# Fitting a nanobody to the helices and strand of a quinol monooxygenase

This site on a bacterial quinol monooxygenase poses two chemical problems at once. A helical surface mixes hydrophobic side chains with long polar ones, while a neighbouring strand presents backbone groups that need precisely placed hydrogen-bond partners. The binder, a nanobody, has to accommodate both. All structures and outcomes here are computed, so they are plausible predictions that no experiment has checked.

Target sequence: MMRRVKPAMGALTLAAFMLAVGAGRQARALTVPDKPIVRIAEVEIDPAQIEEYKTYLREEIAASVAREPGVLSLSAVAIAGQPASIRLLEVYASDAAYQAHLRTPHFLKYKQGTADMVRSLRLIETEPVMLCAKGGGSYC

Starting nanobody: QVQLQESGGGLVQPGGSLRLSCAASGSIYKISENGWYRQPPGKQREWVATIYGSGYALYADSVKGRFAISRDNAKNTVYLQMNDLKPEDTAVYYCNAANSIGLSWGQGTQVTVSS

In silico complex, binder last:
């Protein structure tokens, strides 16, 4: 089922306050959305530019996973026999994590550098069924 | 499929302003991002700006500070406000939209910046 008629991230509410409580009075808690963002991207790349595209993509993925605690997994594959048909599974810890990712210099470099290489794009919001890997998965 | 129609292009003097509109219809649910691109005469199409569902916007360096992308969800319309226009902004401007069905493009609107 397709979710998010509108950017669900537009409903992101970050309200942070602390109450010093000695008794169990009504307390206001820090509210951070705990809902992961899980997306499939299906990208068709200009075949003449696929190797340059993959260089940008590898750099962006590596920087994202290494530098952003909220990027839990970024996996990219090419369909066998169709080297310019790229499929990504993207897992972000929260909407806030996804929004932070969009503001990074490594994402901007990727976006600017590859913008003229993309011939087709599908961006699919998903609900995870199970995300497991050896060594532990966050949603296993 | 999303159908997109640009409007608002035209002839303007350097330093002037234009607002482009991109109206969406058809299979418009769950558009994840909208973009503006331009194709200058004799050159390849280049990225101008993207707006994400959250309202966060990214801009190419060449237009940052002069252009603003926005979206009116009630009207299913994306705008590109272009200020301090320069002759190098002359191009056919295209909008696009991406969702789970695919990437859709408008037919383009001509912007000409000339003294």
């Amino acid at each position: 089922m397709m979710r998010r008629v509108k950017p669900a991230m537009g409903a992101l509410t970050l309200a942070a306050f602390m109450l010093a409580v000695g008794a169990g009075r009504q307390a206001r808690a820090l509210t951070v959305p705990d809902k992961p963002i899980v997306r499939i991207a299906e990208v068709e790349i200009d075949p003449a530019q696929i190797e340059e595209y993959k260089t940008y993509l590898r750099e962006e993925i590596a920087a994202s996973v290494a530098r952003e605690p909220g990027v839990l997994s970024l996996s990219a594959v090419a369909i066998a026999g169709q080297p310019a048909s790229i499929r990504l599974l993207e897992v972000y810890a929260s909407d806030a994590a996804y929004q932070a990712h969009l503001r990074t210099p490594h994402f901007l470099k990727y976006k600017q550098g590859t913008a003229d290489m993309v011939r087709s794009l599908r961006l699919i919001e998903t609900e995870p069924v199970m995300l497991c890997a050896k060594g532990g998965g966050s949603y296993c | 499929q999303v159908q997109l129609q640009e409007s608002g292009g035209g002839l303007v003097q350097p330093g002037g302003s234009l607002r482009l509109s991109c109206a969406a219809s058809g299979s418009i649910y769950k558009i994840s991002e909208n973009g503006w691109y331009r194709q200058p005469p004799g050159k390849q199409r280049e990225w101008v700006a993207t707006i994400y569902g959250s309202g966060y916007a990214l801009y190419a360096d060449s237009v940052k500070g002069r252009f603003a992308i926005s979206r009116d969800n009630a009207k299913n319309t994306v705008y590109l406000q272009m200020n301090d226009l320069k002759p190098e902004d002359t191009a056919v401007y295209y909008c696009n939209a991406a969702n789970s069905i695919g990437l859709s493009w408008g037919q383009g609107t001509q912007v000409t910046v000339s003294s």

Numbering is sequential along each chain, without an antibody scheme. At the outset, the nanobody's CDR2 lies against target Q99, L102, R103, F107 and L108, and its CDR3 pairs with the backbone of target L121 and L123. Its framework W47 covers target L108, K111 and Q112, and its E33 forms a salt bridge with target K111. Each variant is built on the current lead and compared with it.

## The helical face and its surroundings

Mutating L to Y at position 58, in CDR2, is predicted to be strongly deleterious. The leucine rests against target F107 and L108, whereas with tyrosine the nanobody cannot be placed reliably. A long, rigid ring probably does not fit here, and the starting design remains the lead.

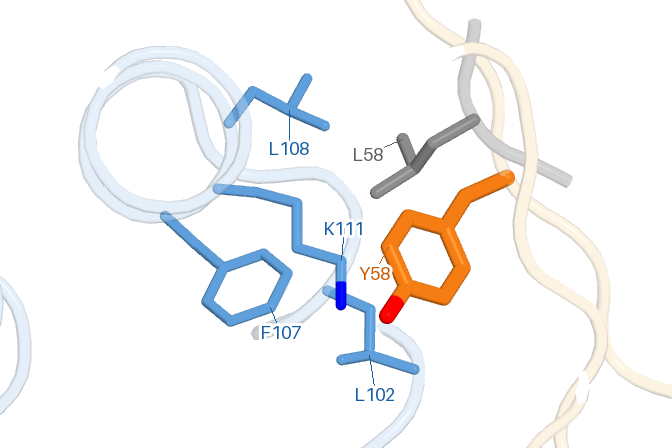
L to Y at position 58 beside target L102, F107, L108 and K111, with the old side chain gray, the new one orange and target residues blue. Only one of the repeated predictions is pictured each time, with dashes for its possible hydrogen bonds; the text counts only contacts that most of the models share.

Y to P at position 29, in CDR1, gives a better predicted binder, which becomes the current lead. Neither residue touches the target consistently, but the neighbouring binder K30 gains a salt bridge with target E125. Proline restricts the backbone and may hold the loop in a shape that presents this lysine.

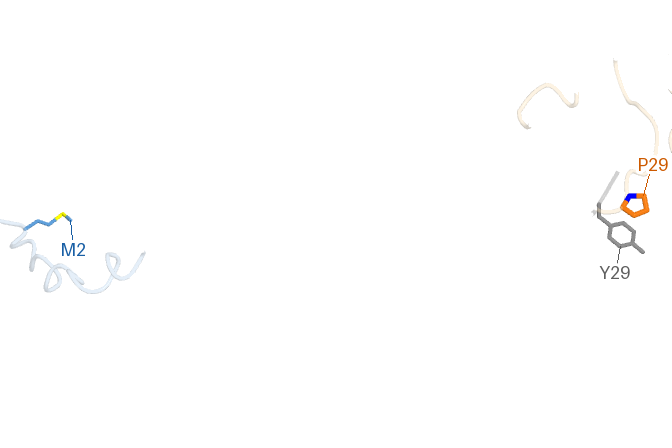
Y to P at position 29, shown with target M2.

Y to F at position 52, in CDR2, is predicted to be neutral, so tyrosine stays. Both rings lie against target L102 and F107, suggesting that the hydroxyl adds little to this hydrophobic contact.

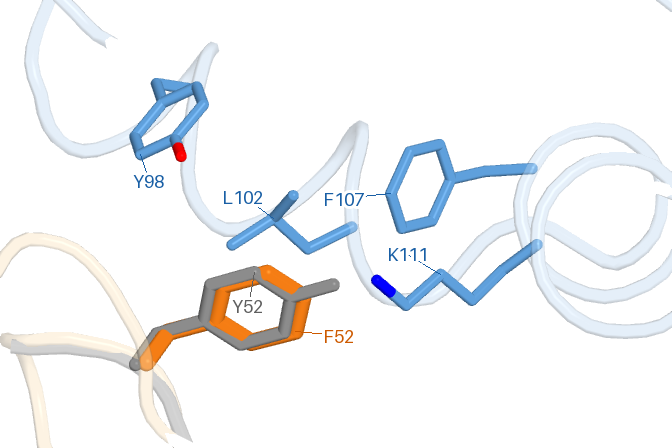
Y to F at position 52 among target Y98, L102, F107 and K111.

Combining Y to T at position 56 with L to R at position 103, in CDR3, makes a poorer predicted binder, and neither mutation is kept. Threonine trades the tyrosine's contacts with target L102 and R103 for a hydrogen bond to target Q99. The new arginine retains the backbone bond to target L121 but loses contact with S120. Either loss could be responsible.

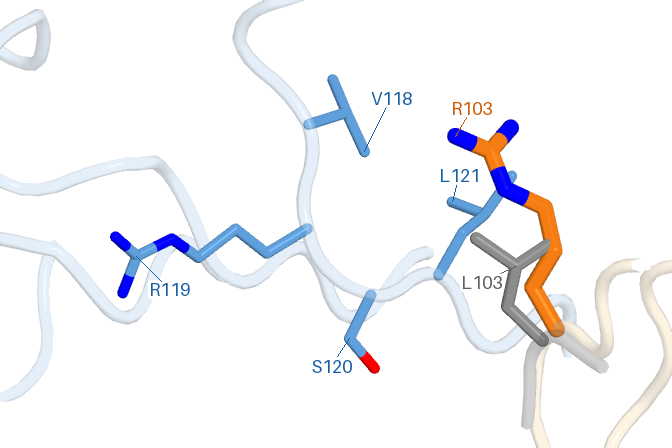
L to R at position 103 near target V118, R119, S120 and L121.

A variant with N to R at position 99 and G to L at position 102 is predicted to bind much worse and is dropped. In the lead, binder N99 pairs with the backbone of target L123, and binder G102 grazes L121 and R122. The variant has no dependable docking arrangement. Added bulk may obstruct strand pairing, though the two mutations cannot be separated.

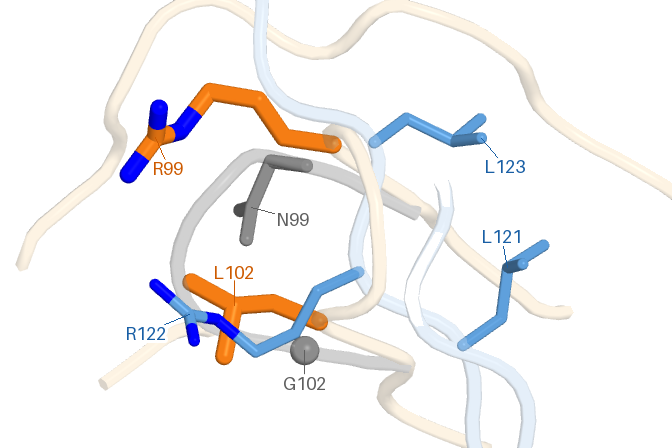
N to R at position 99 and G to L at position 102, laid onto the earlier design's pose beside target L121, R122 and L123.

L to T at position 58 is predicted to be beneficial and is carried forward. Leucine touches target F107, L108 and K111, while threonine only brushes L108, and binder A98 also loses contact with target L121. These losses do not explain the improvement. Given the tyrosine result, a smaller side chain may simply sit more comfortably against the helix.

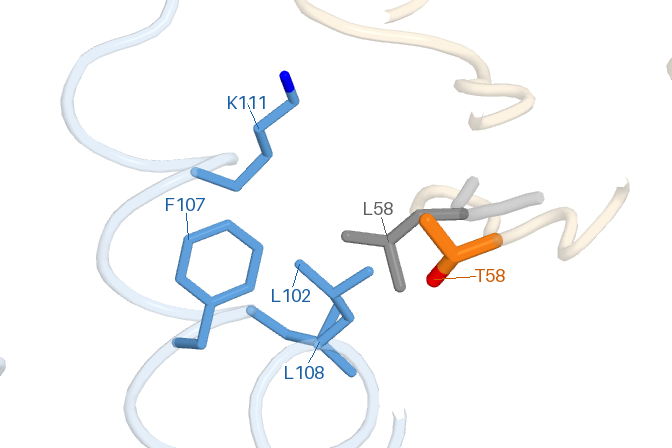
L to T at position 58 facing target L102, F107, L108 and K111.

## CDR2 and the strand pairing of CDR3

With Y to L at position 56 and N to S at position 99, the nanobody is predicted to bind much better, and both mutations enter the current lead. Leucine preserves the contacts with target L102 and R103, serine preserves the backbone bond to target L123, and binder S100 gains contact with target I124. Trimming the side chains may let the surfaces settle together, but neither mutation can take the credit alone.

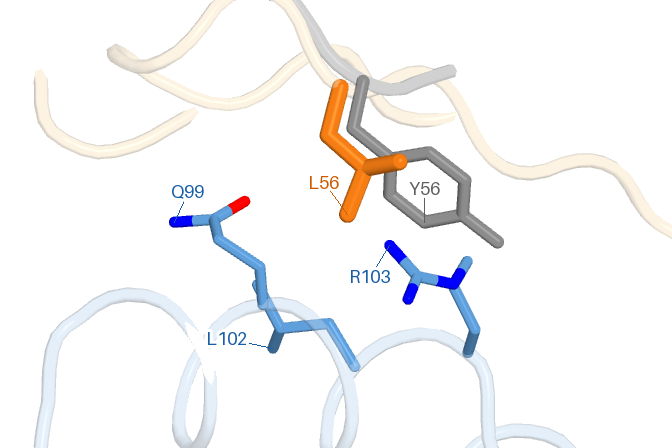
Y to L at position 56 against target Q99, L102 and R103.

T to K at position 50, in CDR2, together with S to K at position 99 is predicted to be severely deleterious and is discarded. Binder T50 just reaches target K111, and S99 pairs with target L123, but the variant finds no well-defined position. Charge repulsion near K111 and crowding at the strand are both plausible causes.

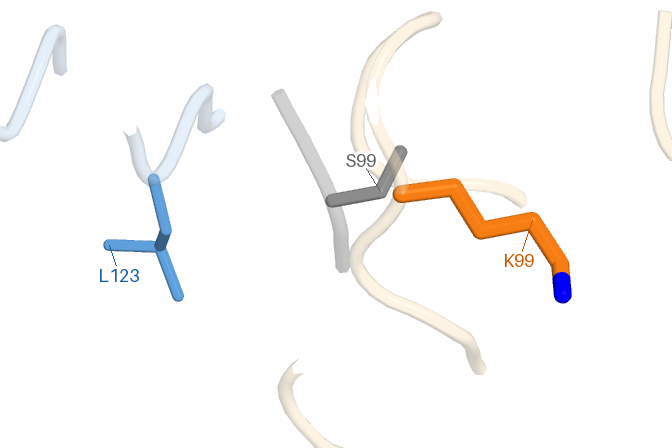
S to K at position 99, laid onto the earlier design's pose next to target L123.

T to L at position 58 plus S to Y at position 99 yields a far poorer predicted binder, leaving the lead unchanged. Binder T58 touches target L108 and S99 bonds to the L123 backbone, whereas the variant's placement is uncertain. Earlier designs dock with leucine at 58, so suspicion falls mainly on the tyrosine.

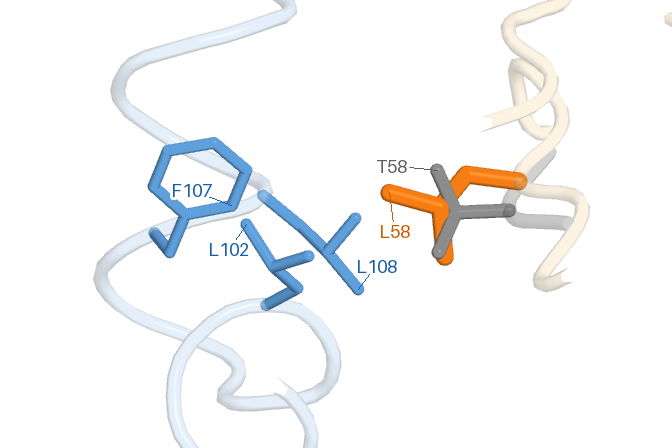
T to L at position 58 near target L102, F107 and L108.

L to A at position 56 with S to V at position 100 is predicted to bind far worse and is set aside. Alanine gives up target L102 and R103 and only skims Q99. Valine keeps a backbone hydrogen bond to target R122 but loses the pairing with L123 and the contact with I124. Both halves of the interface lose contacts, so either mutation may contribute.

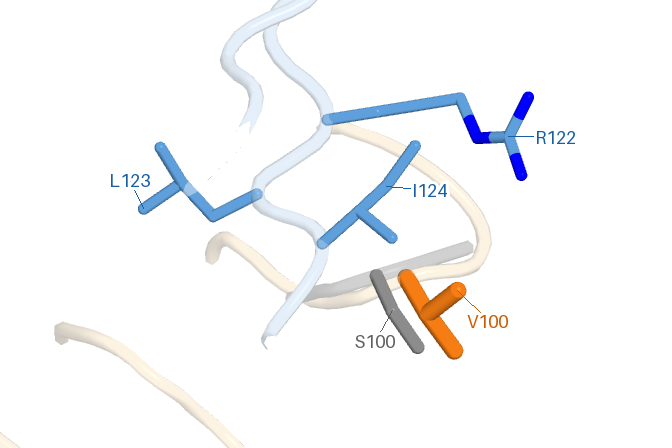
S to V at position 100 alongside target R122, L123 and I124.

For S to G at position 99, the predicted effect is neutral, and serine is retained. The backbone bond to target L123 survives, although binder S100 loses contact with target I124. Position 99 appears to work mainly through its main chain.

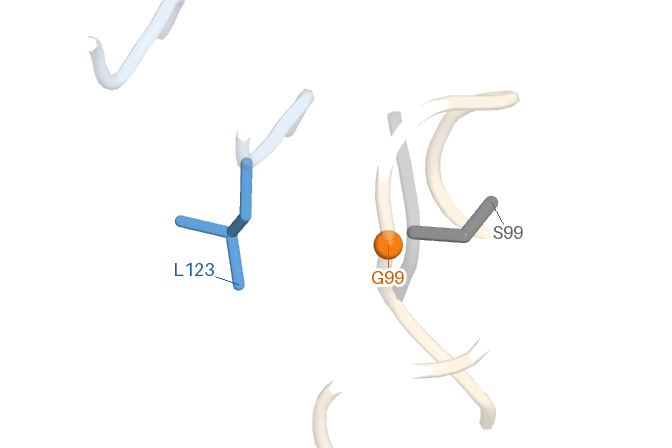
S to G at position 99 opposite target L123.

## CDR1 and CDR3 along the strand

K to R at position 30 leaves predicted binding essentially unchanged, so lysine stays. Both residues form the salt bridge with target E125, which seems to accept either positive group.

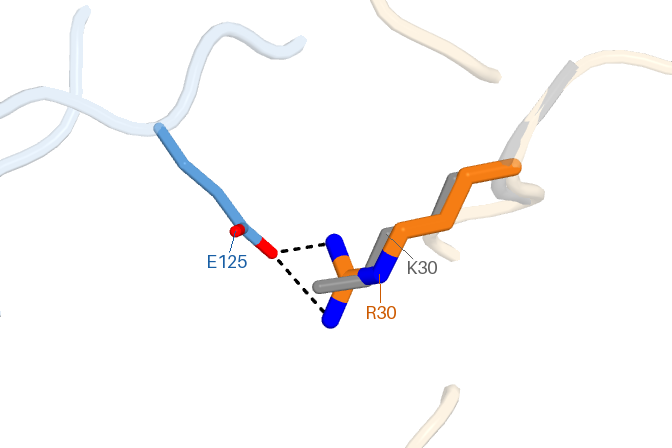
K to R at position 30 with target E125.

S to K at position 32, in CDR1, combined with A to V at position 98, in CDR3, is also predicted to be neutral and is not adopted. The new lysine keeps contact with target L123 and forms a salt bridge with E125, while binder K30 loses its own. Valine adds target L121 to the alanine's contact with L123. The salt bridge has apparently just changed hands, and the extra contact brings no evident gain.

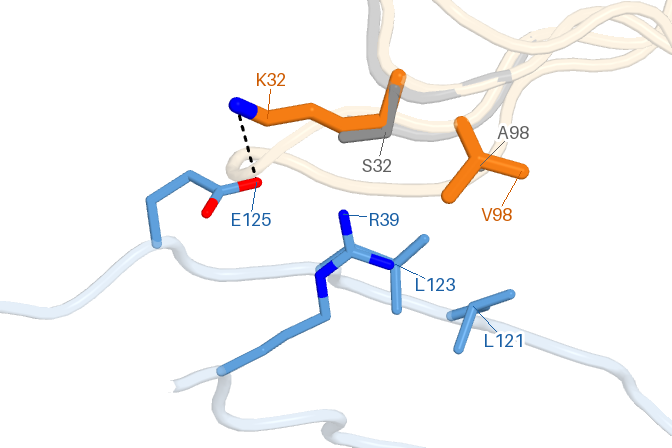
S to K at position 32 and A to V at position 98 among target R39, L121, L123 and E125.

The variant carrying S to V at position 54, in CDR2, and G to L at position 102 is a poorer predicted binder and is not kept. Valine touches target Q99 but cannot make the serine's hydrogen bond. Leucine leans on target R122, where glycine only grazes the strand, and binder S100 loses target I124. The missing hydrogen bond or the added bulk could account for the decline.

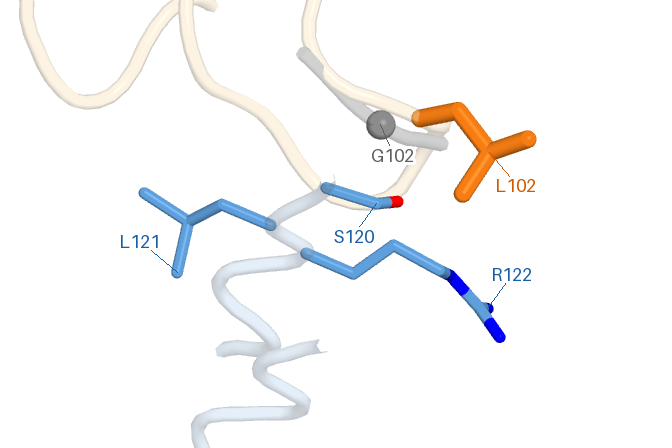
G to L at position 102 beside target S120, L121 and R122.

L to F at position 103 is predicted to be strongly deleterious, so leucine remains. The ring keeps the contacts with target S120 and L121, including the backbone bond, and adds V118. Elsewhere, however, binder E33 loses target L123 and binder S100 loses I124. The larger residue may shift the nanobody along the strand.

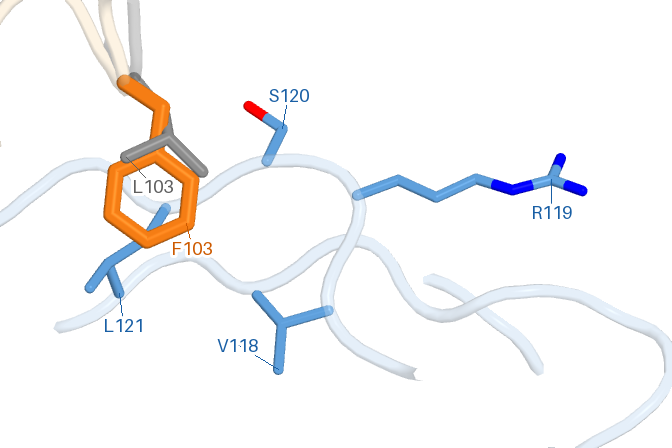
L to F at position 103 near target V118, R119, S120 and L121.

S to W at position 32 gives a much poorer predicted binder and is likewise rejected. Where serine touches only target L123, tryptophan also reaches R39 and E125 and hydrogen bonds to the L123 backbone. Again binder E33 loses L123 and S100 loses I124. Since lysine is tolerated here in a double mutant, the trouble is probably the broad, rigid ring displacing its neighbours.

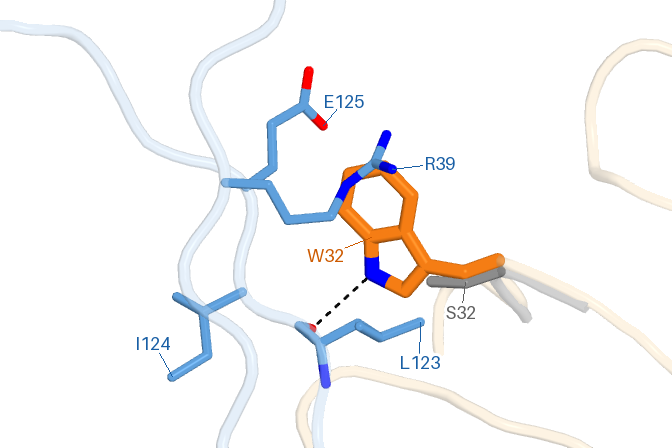
S to W at position 32 among target R39, L123, I124 and E125.

## The whole interface

The best design carries Y to P at position 29, Y to L at position 56, L to T at position 58 and N to S at position 99. It is predicted to bind far better than the start, with a confidently modelled interface.

Its sequence: QVQLQESGGGLVQPGGSLRLSCAASGSIPKISENGWYRQPPGKQREWVATIYGSGLATYADSVKGRFAISRDNAKNTVYLQMNDLKPEDTAVYYCNAASSIGLSWGQGTQVTVSS

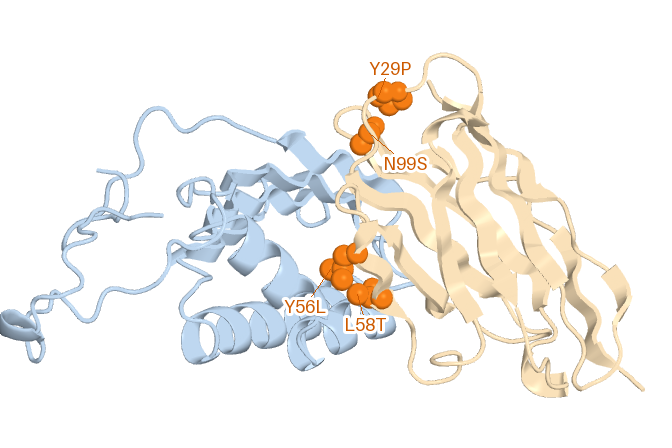
The final complex, with the target pale blue, the binder pale orange and side chains that differ from the start as orange spheres.

Along the target strand, the predictions favor backbone pairing from binder positions 99, 100 and 103, with serine or glycine at 99, serine at 100 and leucine at 103. A positive residue in CDR1 suits target E125, apparently helped by proline at binder position 29.

On the helical face, they favor binder residues of modest size: an aromatic ring at 52 and leucine at 56 against target L102, serine at 54 for target Q99, and threonine at 58 beside target L108. Binder E33, W47 and R45 meet target K111, the L108 to Q112 surface and D116 respectively, though none is varied here.

The predictions disfavor tryptophan at binder position 32, tyrosine at 58 and phenylalanine at 103. Large residues at 99 and very short ones at 56 also look risky, although that evidence comes only from double mutants. Added contacts are not expected to help this target's binder when they disturb the fit along the strand.